User: What is the target, and where does the antibody sit on it?

Reply: It is a DUF3775 domain-containing protein from Hyphomicrobiales, possibly just one domain of it. The site spans helices and loops, with exposed aromatic side chains, arginines and a patch of glutamates. Every structure and binding effect here is a prediction, with no binder made or measured.

User: Here is the target: MLTLDPGKVCRIVARARALDTGRPENFPEDRARRELLEIIRTLNEREQVELVALCWVGRRTYAPEEWEEALSEARAAHSERTAEYLAGLPLLADCLEGGLARFGQGCSGFEDGNL

The starting Fv is: VH: QVQLQESGPGLVKPSETLSLTCTVSGGSVTSSDYAFGWIRQPPGKGLEWIGSILNYIMTFYNPSLKSRVTISVDTSKNQFSLKMNSMTAADTAVYYCARIALYFYENGELQNSNSLDYWGQGTLVTVSS VL: QSALTQPPSVSGAPGQRVAISCTGSSANIGGGRYVHWYQQLPRTAPKLLIYGNSKRPSGVPDRFSGSQSGTSASLVITGLQPEDEADYFCQSTGRPRFNLVFGTGTKVTVL

Modelled complex:
């Protein structure tokens, strides 16, 4: 069961949009990347592990019913560099939103002037 | 053109550590579209996956080898490496490095791939007392 | 690790059709797990032949085709040529889904 606060996920989604390198134009500022890394680094180990597993569900590496397996593997792979891994993932924002959607959640209700 | 080239010793004594390096040219070890992995093949036998490193950071290992394997990346030299402790005669094999395509596109949709699209030439490692 | 099962050998005359099976389980074939195929010519490194169950990389002749159904996959070579004599390996993923799993390998002999 996903326990990470959806508000935290959606804040990360907003920051990751600036770094999306799939087909859209890349956000040009190194500041956006640094800010994304810093917000992910404020998460504790459990939260970072959940974020990785959520990405893997969102990109369909794992099905939602395989959530516990995804968590176990993300925990086993976790290191001090997990935030850097996440910040470098292609289409991170889409993966996180997709993962939330597979748990019946989304970011449409989260508007923040800081974004 | 992406090319991968293994380097390292061809002879290792039992109980010692194997250290191999793969140099990547025509591509980057830091690409987020690819992982990089090590595969071995004992003489006359099949292929065995040893481990992979994703986005130069996150590692995955064959459970049967995990306790004695480390894969790492040197981004400044565009290389990735394998260390395997406690070598035995059973570890005699040709060792390959390879690039792993994480994705492919189908009808505009991103699909998980995990295919090995480029391989090194392989290097024979013999474990002999 | 569980290997995917392949026949040890198959043979055919030039021009004939051969098929190589690759048998796994729900843990490694199907359900978003794709099968890839590699050709290994004698004393050379493997080369990607088929990816994504059925897709051919640039430069691979259309006489090579792949398919997947249930927990099995198949590689078919039509119009068999002498240069097709090689070892063929299937490959998928296991648990976790970044872990690679190879087939046991099939030697194709051209008679």
């Amino acid at each position: 069961m996903l326990t990470l606060d959806p508000g935290k996920v959606c804040r990360i989604v907003a920051r990751a949009r600036a770094l999306d390198t799939g087909r859209p134009e890349n956000f040009p500022e190194d500041r956006a990347r640094r800010e994304l890394l810093e917000i992910i680094r404020t998460l504790n180990e459990r939260e970072q592990v959940e974020l990785v597993a959520l990405c893997w569900v969102g990109r369909r590496t794992y099905a939602p019913e395989e959530w516990e397996e995804a968590l176990s593997e993300a925990r086993a792979a976790h290191s001090e560099r997990t935030a850097e891994y996440l910040a470098g993932l292609p289409l991170l924002a889409d993966c996180l939103e997709g993962g939330l959607a597979r748990f019946g959640q989304g970011c449409s209700g989260f508007e923040d002037g800081n974004l | 053109q992406v090319q991968l080239q293994e380097s390292g010793p061809g002879l290792v004594k039992p109980s010692e550590t194997l250290s191999l390096t793969c140099t990547v040219s025509g591509g980057s070890v830091t690409s987020s579209d690819y992982a990089f992995g090590w595969i071995r093949q004992p003489p006359g036998k099949g292929l065995e996956w040893i481990g992979s490193i994703l986005n130069y950071i996150m590692t995955f290992y064959n459970p049967s080898l995990k306790s004695r394997v480390t894969i790492s990346v040197d981004t400044s030299k565009n290389q990735f490496s394998l260390k395997m402790n406690s070598m035995t005669a059973a570890d005699t094999a040709v060792y390959y490095c390879a690039r792993i395509a994480l994705y492919f596109y189908e009808n505009g949709e991103l699909q998980n791939s995990n295919s090995l699209d480029y391989w090194g030439q392989g290097t024979l490692v013999t474990v002999s007392s | 690790q569980s290997a995917l099962t392949q026949p040890p050998s198959v043979s055919g005359a030039p021009g004939q059709r051969v098929a190589i099976s690759c048998t796994g389980s729900s843990a490694n074939i199907g359900g978003g797990r794709y099968v890839h195929w590699y050709q290994q010519l004698p004393r050379t490194a493997p080369k990607l032949l088929i990816y994504g169950n059925s897709k051919r990389p640039s430069g691979v002749p259309d006489r090579f085709s792949g398919s997947q159904s249930g927990t099995s996959a198949s590689l078919v070579i039509t119009g068999l040529q002498p240069e097709d004599e090689a070892d063929y390996f299937c490959q998928s993923t296991g648990r976790p889904r970044f872990n690679l799993v190879f087939g046991t390998g099939t030697k194709v002999t051209v008679l």

What holds them together?

Reply: I number each chain sequentially and mark antibody residues HC (heavy chain) or LC (light chain); unmarked residues are the target's. CDR-H2 covers W56, A77, R81, E84 and Y85. CDR-H3 hydrogen-bonds to R59 and the R60 backbone, while CDR-L3 meets W56, T61, Y62 and the acidic E66, E69 and E73. This design is the first baseline.

User: What happens with HC Y56S/I57A plus LC F98L?

Reply: This mutant is a far poorer predicted binder. In the baseline, HC I57 rests against R81, E84 and Y85, HC Y56 grazes R81, and LC F98 lies against W56 and T61. All three shrink, probably costing buried surface, but the mutant has no reliable pose to examine.

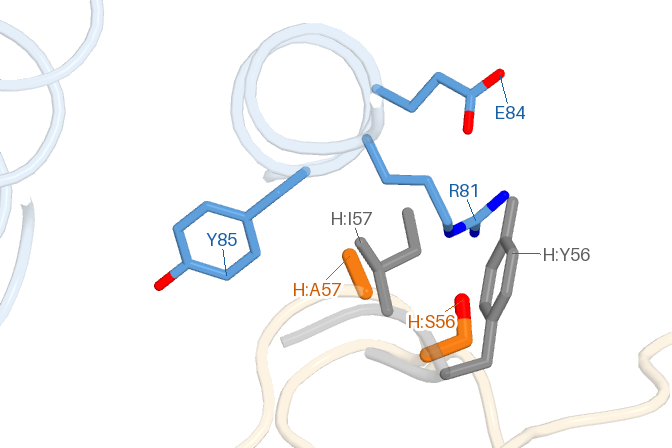
HC Y56S/I57A near target R81, E84 and Y85, with old side chains gray, new ones orange and target residues blue. Only one of the repeated predictions is pictured each time, with dashes for its possible hydrogen bonds; some don't hold up in repeat predictions, and the text doesn't count them.

User: And LC R95H?

Reply: Predicted affinity is about unchanged, so the baseline stays. Histidine still touches E69, trading arginine's salt bridge for a hydrogen bond, which appears to serve about as well.

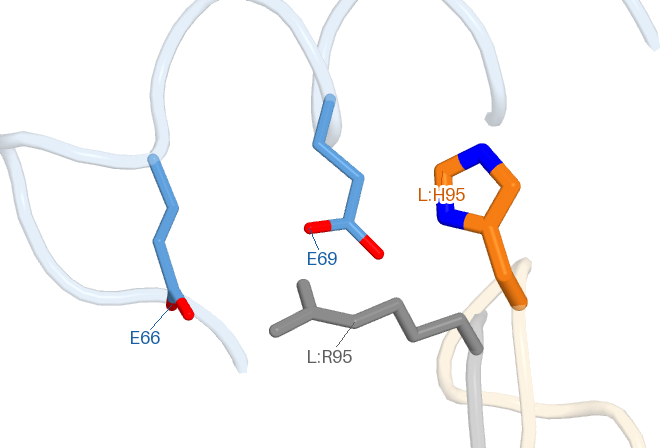
LC R95H with target E66 and E69.

User: What about HC N55H/L102Y with LC F98L?

Reply: The combination is predicted to be harmless, and is not carried forward. HC H55 keeps the Y85 contact and adds L89 and a hydrogen bond to the G88 backbone. HC Y102 just brushes R59. LC L98 holds W56 but loses T61, and CDR-H3 loses its hydrogen bonds to R59 and R60. Gains and losses may cancel.

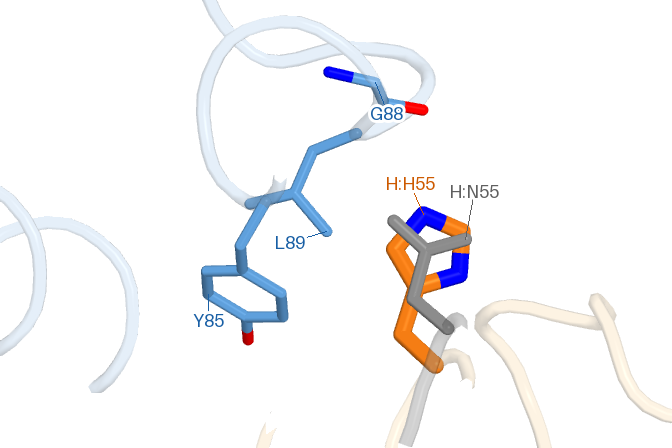
HC N55H beside target Y85, G88 and L89.

User: How does LC R97S fare?

Reply: It is a better predicted binder and becomes the baseline. Serine gives up the E66 salt bridge, but keeps the contacts with T61 and Y62 and the hydrogen bond to the T61 backbone, and adds a backbone hydrogen bond to Y62. LC R33 now pairs with E66, HC M58 reaches V52 and HC F60 reaches A77. The benefit may come from this resettling.

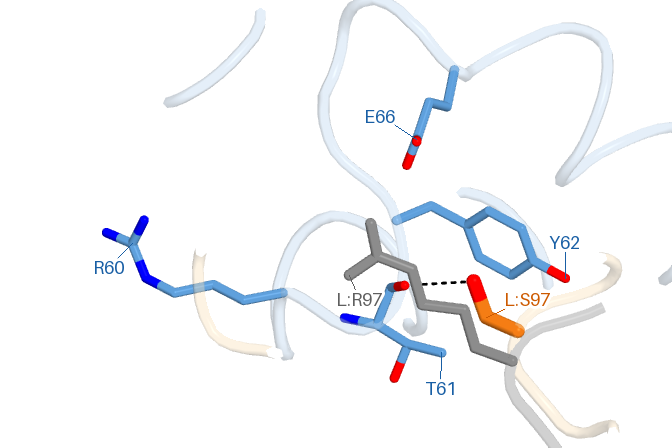
LC R97S among target R60, T61, Y62 and E66.

User: What does HC L110R do?

Reply: Predicted affinity decreases. The leucine only skims R59 and L91, whereas arginine puts a positive charge near R59, which probably repels it. HC N112 also loses a hydrogen bond to the R59 backbone.

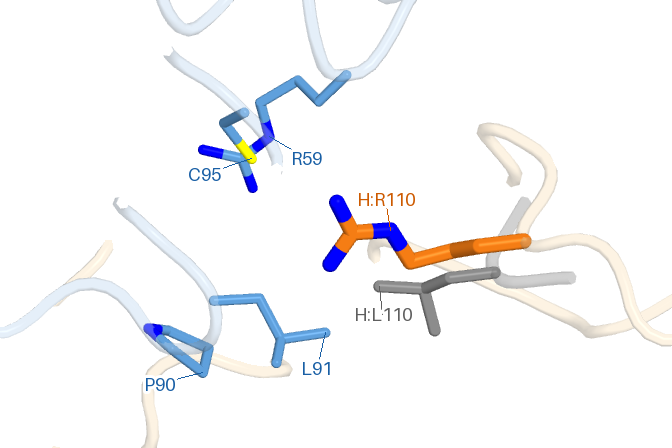
HC L110R with target R59, P90, L91 and C95.

User: And LC N99R?

Reply: It makes no real difference to predicted binding and is set aside. In this baseline, neither side chain makes lasting contact with the target.

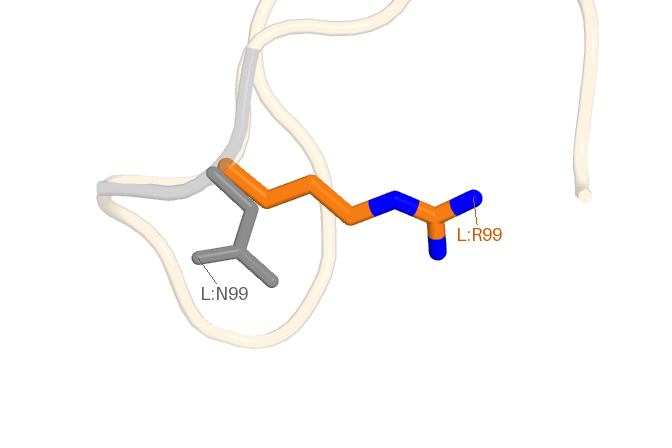
LC N99R, with no target residue near enough to draw.

User: What about HC Y56F?

Reply: This is expected to bind about as well as the baseline, which stands. The tyrosine now lies against R81 and hydrogen-bonds to E84. Phenylalanine keeps only the R81 contact, suggesting that the hydroxyl is dispensable.

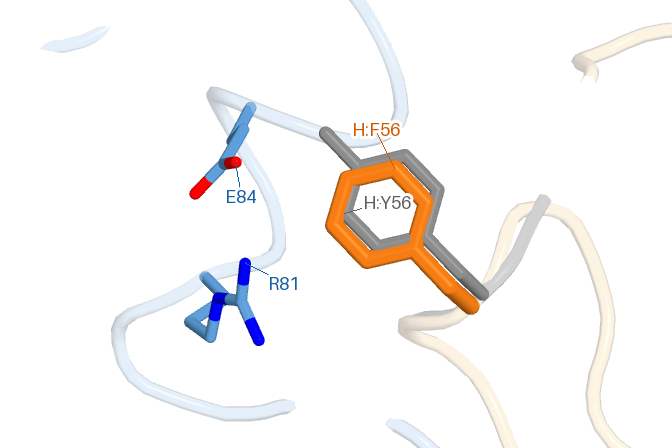
HC Y56F next to target R81 and E84.

User: How about HC N55L/I57V/Y103N?

Reply: The mutant is expected to be a much weaker binder. HC L55 still meets Y85, but HC V57 retains only R81, losing E84 and Y85. HC N103 hydrogen-bonds to R59, where the baseline's tyrosine lies against both R59 and P90. Thinner packing is a plausible cause, though no single mutation can be blamed.

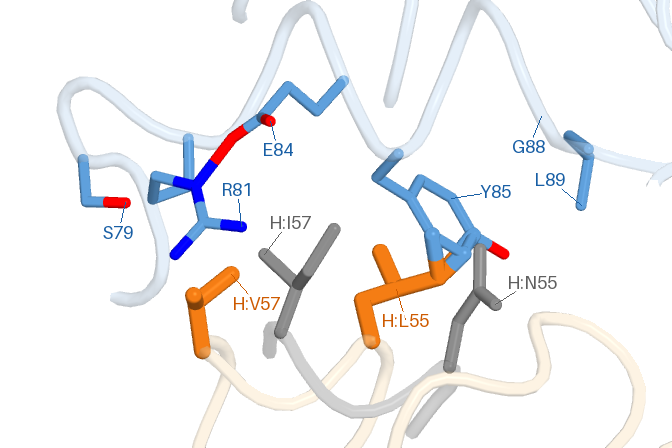
HC N55L/I57V with target S79, R81, E84, Y85, G88 and L89.

User: What happens with LC F98G?

Reply: Predicted affinity decreases sharply. Glycine has no side chain to replace the ring against W56 and T61, and neighboring LC S97 loses its hydrogen bond to the T61 backbone. The ring may both fill space and steady the loop.

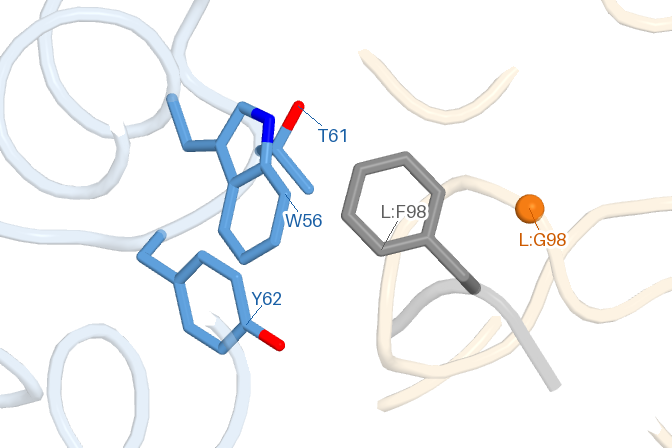
LC F98G beside target W56, T61 and Y62.

User: And HC Y103M?

Reply: It is predicted to be harmful. Methionine stays against R59 but loses P90, and a new salt bridge from HC E109 to R60 does not make up the difference. A flat aromatic ring probably suits the arginine and proline better than a flexible chain.

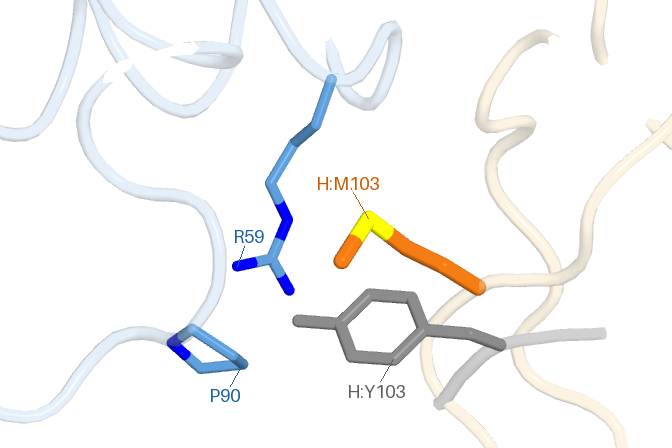
HC Y103M with target R59 and P90.

User: What does LC F98S give?

Reply: It gives a much poorer predicted binder. Serine hydrogen-bonds to E73 but leaves W56 and T61. A polar contact seems a poor trade for hydrophobic bulk here.

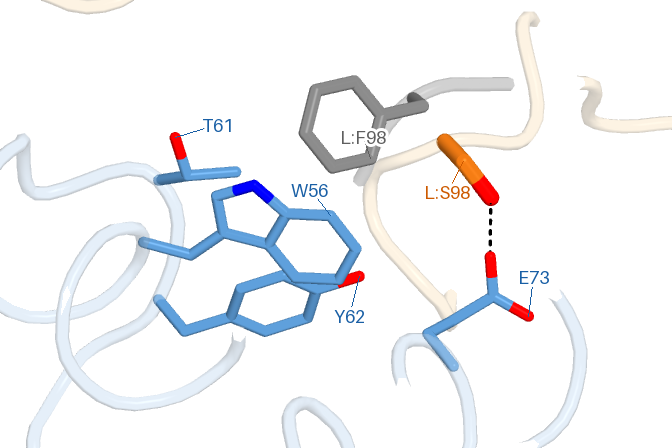
LC F98S among target W56, T61, Y62 and E73.

User: What about LC P96G/S97R/N99R?

Reply: Predicted affinity increases greatly, making this the new baseline. LC G96 only grazes Y62, E69 and E73, where proline sat against E73. LC R99, unlike the asparagine, meets E73 and forms a salt bridge. LC R97 keeps serine's contacts with T61 and Y62 and regains the E66 salt bridge, while LC R95 loses one there. HC L54 also reaches Y85.

Earlier, LC N99R alone was neutral and serine outdid arginine at LC 97, so context appears to matter. Glycine may give the arginines room or flexibility to reach the glutamates, but it is never tried alone.

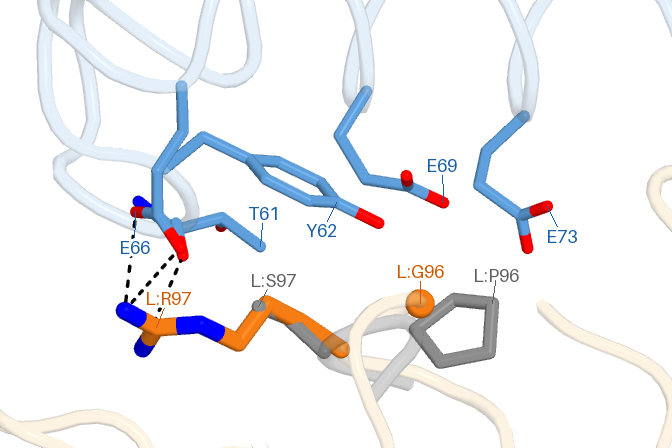
LC P96G/S97R with target T61, Y62, E66, E69 and E73.

User: How does HC N112E do?

Reply: It is predicted to be very harmful. Asparagine hydrogen-bonds to the backbone of R60 and T61. Glutamate still touches and hydrogen-bonds to T61, but loses R60. It is longer and cannot donate a hydrogen bond as the amide can, which may explain the poor fit.

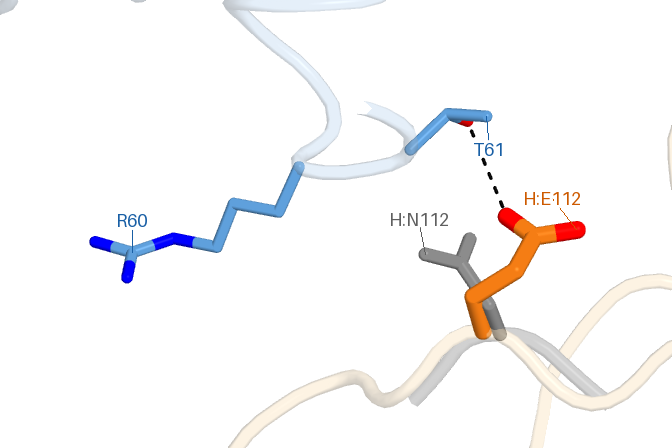
HC N112E beside target R60 and T61.

User: And HC I57G/Q111Y/N112E?

Reply: Expect a far weaker binder, with a shifted pose. HC G57 loses R81, E84 and Y85, and HC Y111, like the glutamine, has no stable contact. HC E112 forms a salt bridge with R59 and hydrogen-bonds to T61, but again loses the R60 backbone. HC N112E is damaging alone, so the others' share is unclear.

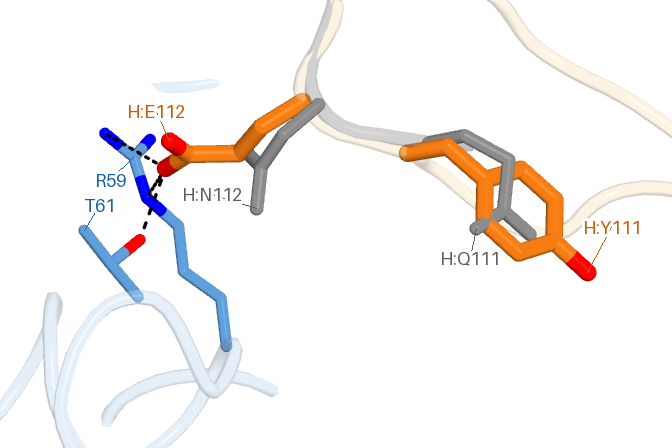
HC Q111Y/N112E near target R59 and T61, with the old binder overlaid on the new pose.

User: What does LC F98S do in this baseline?

Reply: Again, predicted affinity decreases steeply. Serine exchanges the W56 and T61 contacts for a hydrogen bond to E73, so the remodelled loop apparently still needs bulk here.

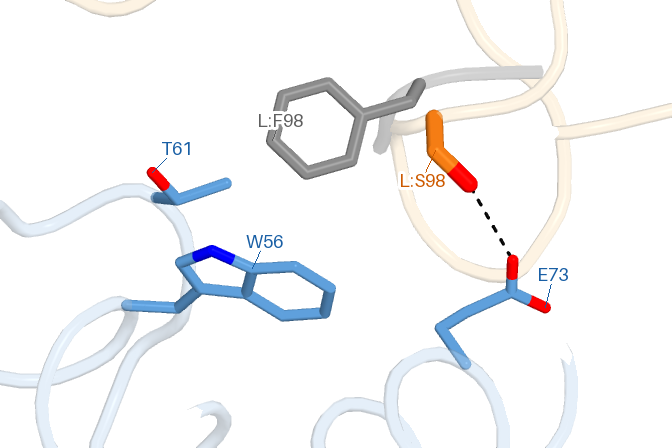
LC F98S with target W56, T61 and E73.

User: Which design is best overall?

Reply: The LC P96G/S97R/N99R mutant is, with a confidently modelled interface and far stronger predicted binding than the start. Because LC 97 returns to arginine, its net change is just LC P96G/N99R.

Its sequence is: VH: QVQLQESGPGLVKPSETLSLTCTVSGGSVTSSDYAFGWIRQPPGKGLEWIGSILNYIMTFYNPSLKSRVTISVDTSKNQFSLKMNSMTAADTAVYYCARIALYFYENGELQNSNSLDYWGQGTLVTVSS VL: QSALTQPPSVSGAPGQRVAISCTGSSANIGGGRYVHWYQQLPRTAPKLLIYGNSKRPSGVPDRFSGSQSGTSASLVITGLQPEDEADYFCQSTGRGRFRLVFGTGTKVTVL

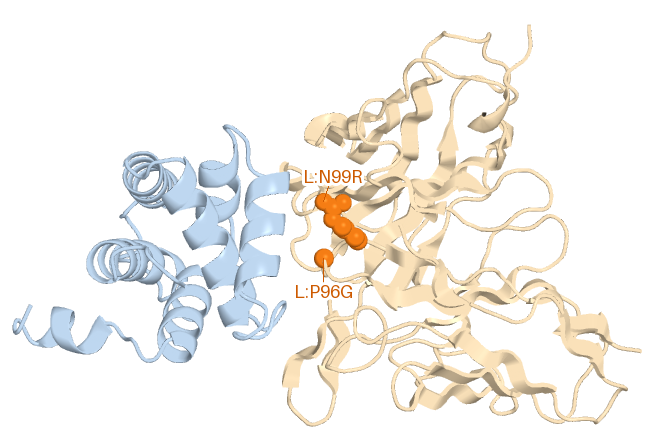
The final complex, with the target pale blue, the binder pale orange and side chains that differ from the start as orange spheres.

User: So what does this target want from a binder?

Reply: The predictions favor a large hydrophobic side chain at LC 98 against W56 and T61, tyrosine at HC 103 beside R59, and asparagine at HC 112 for the R60 and T61 backbone. HC I57, M58 and F60 cover the surface around W56, A77 and Y85, and every mutant that shortens HC I57 fares badly, though always alongside other changes. For E66 and E73, the predictions favor arginines at LC 97 and 99 together with glycine at LC 96.

Histidine at LC 95 and phenylalanine at HC 56 appear tolerated. The predictions argue against glycine or serine at LC 98, methionine at HC 103, glutamate at HC 112, and a positive charge at HC 110 next to R59.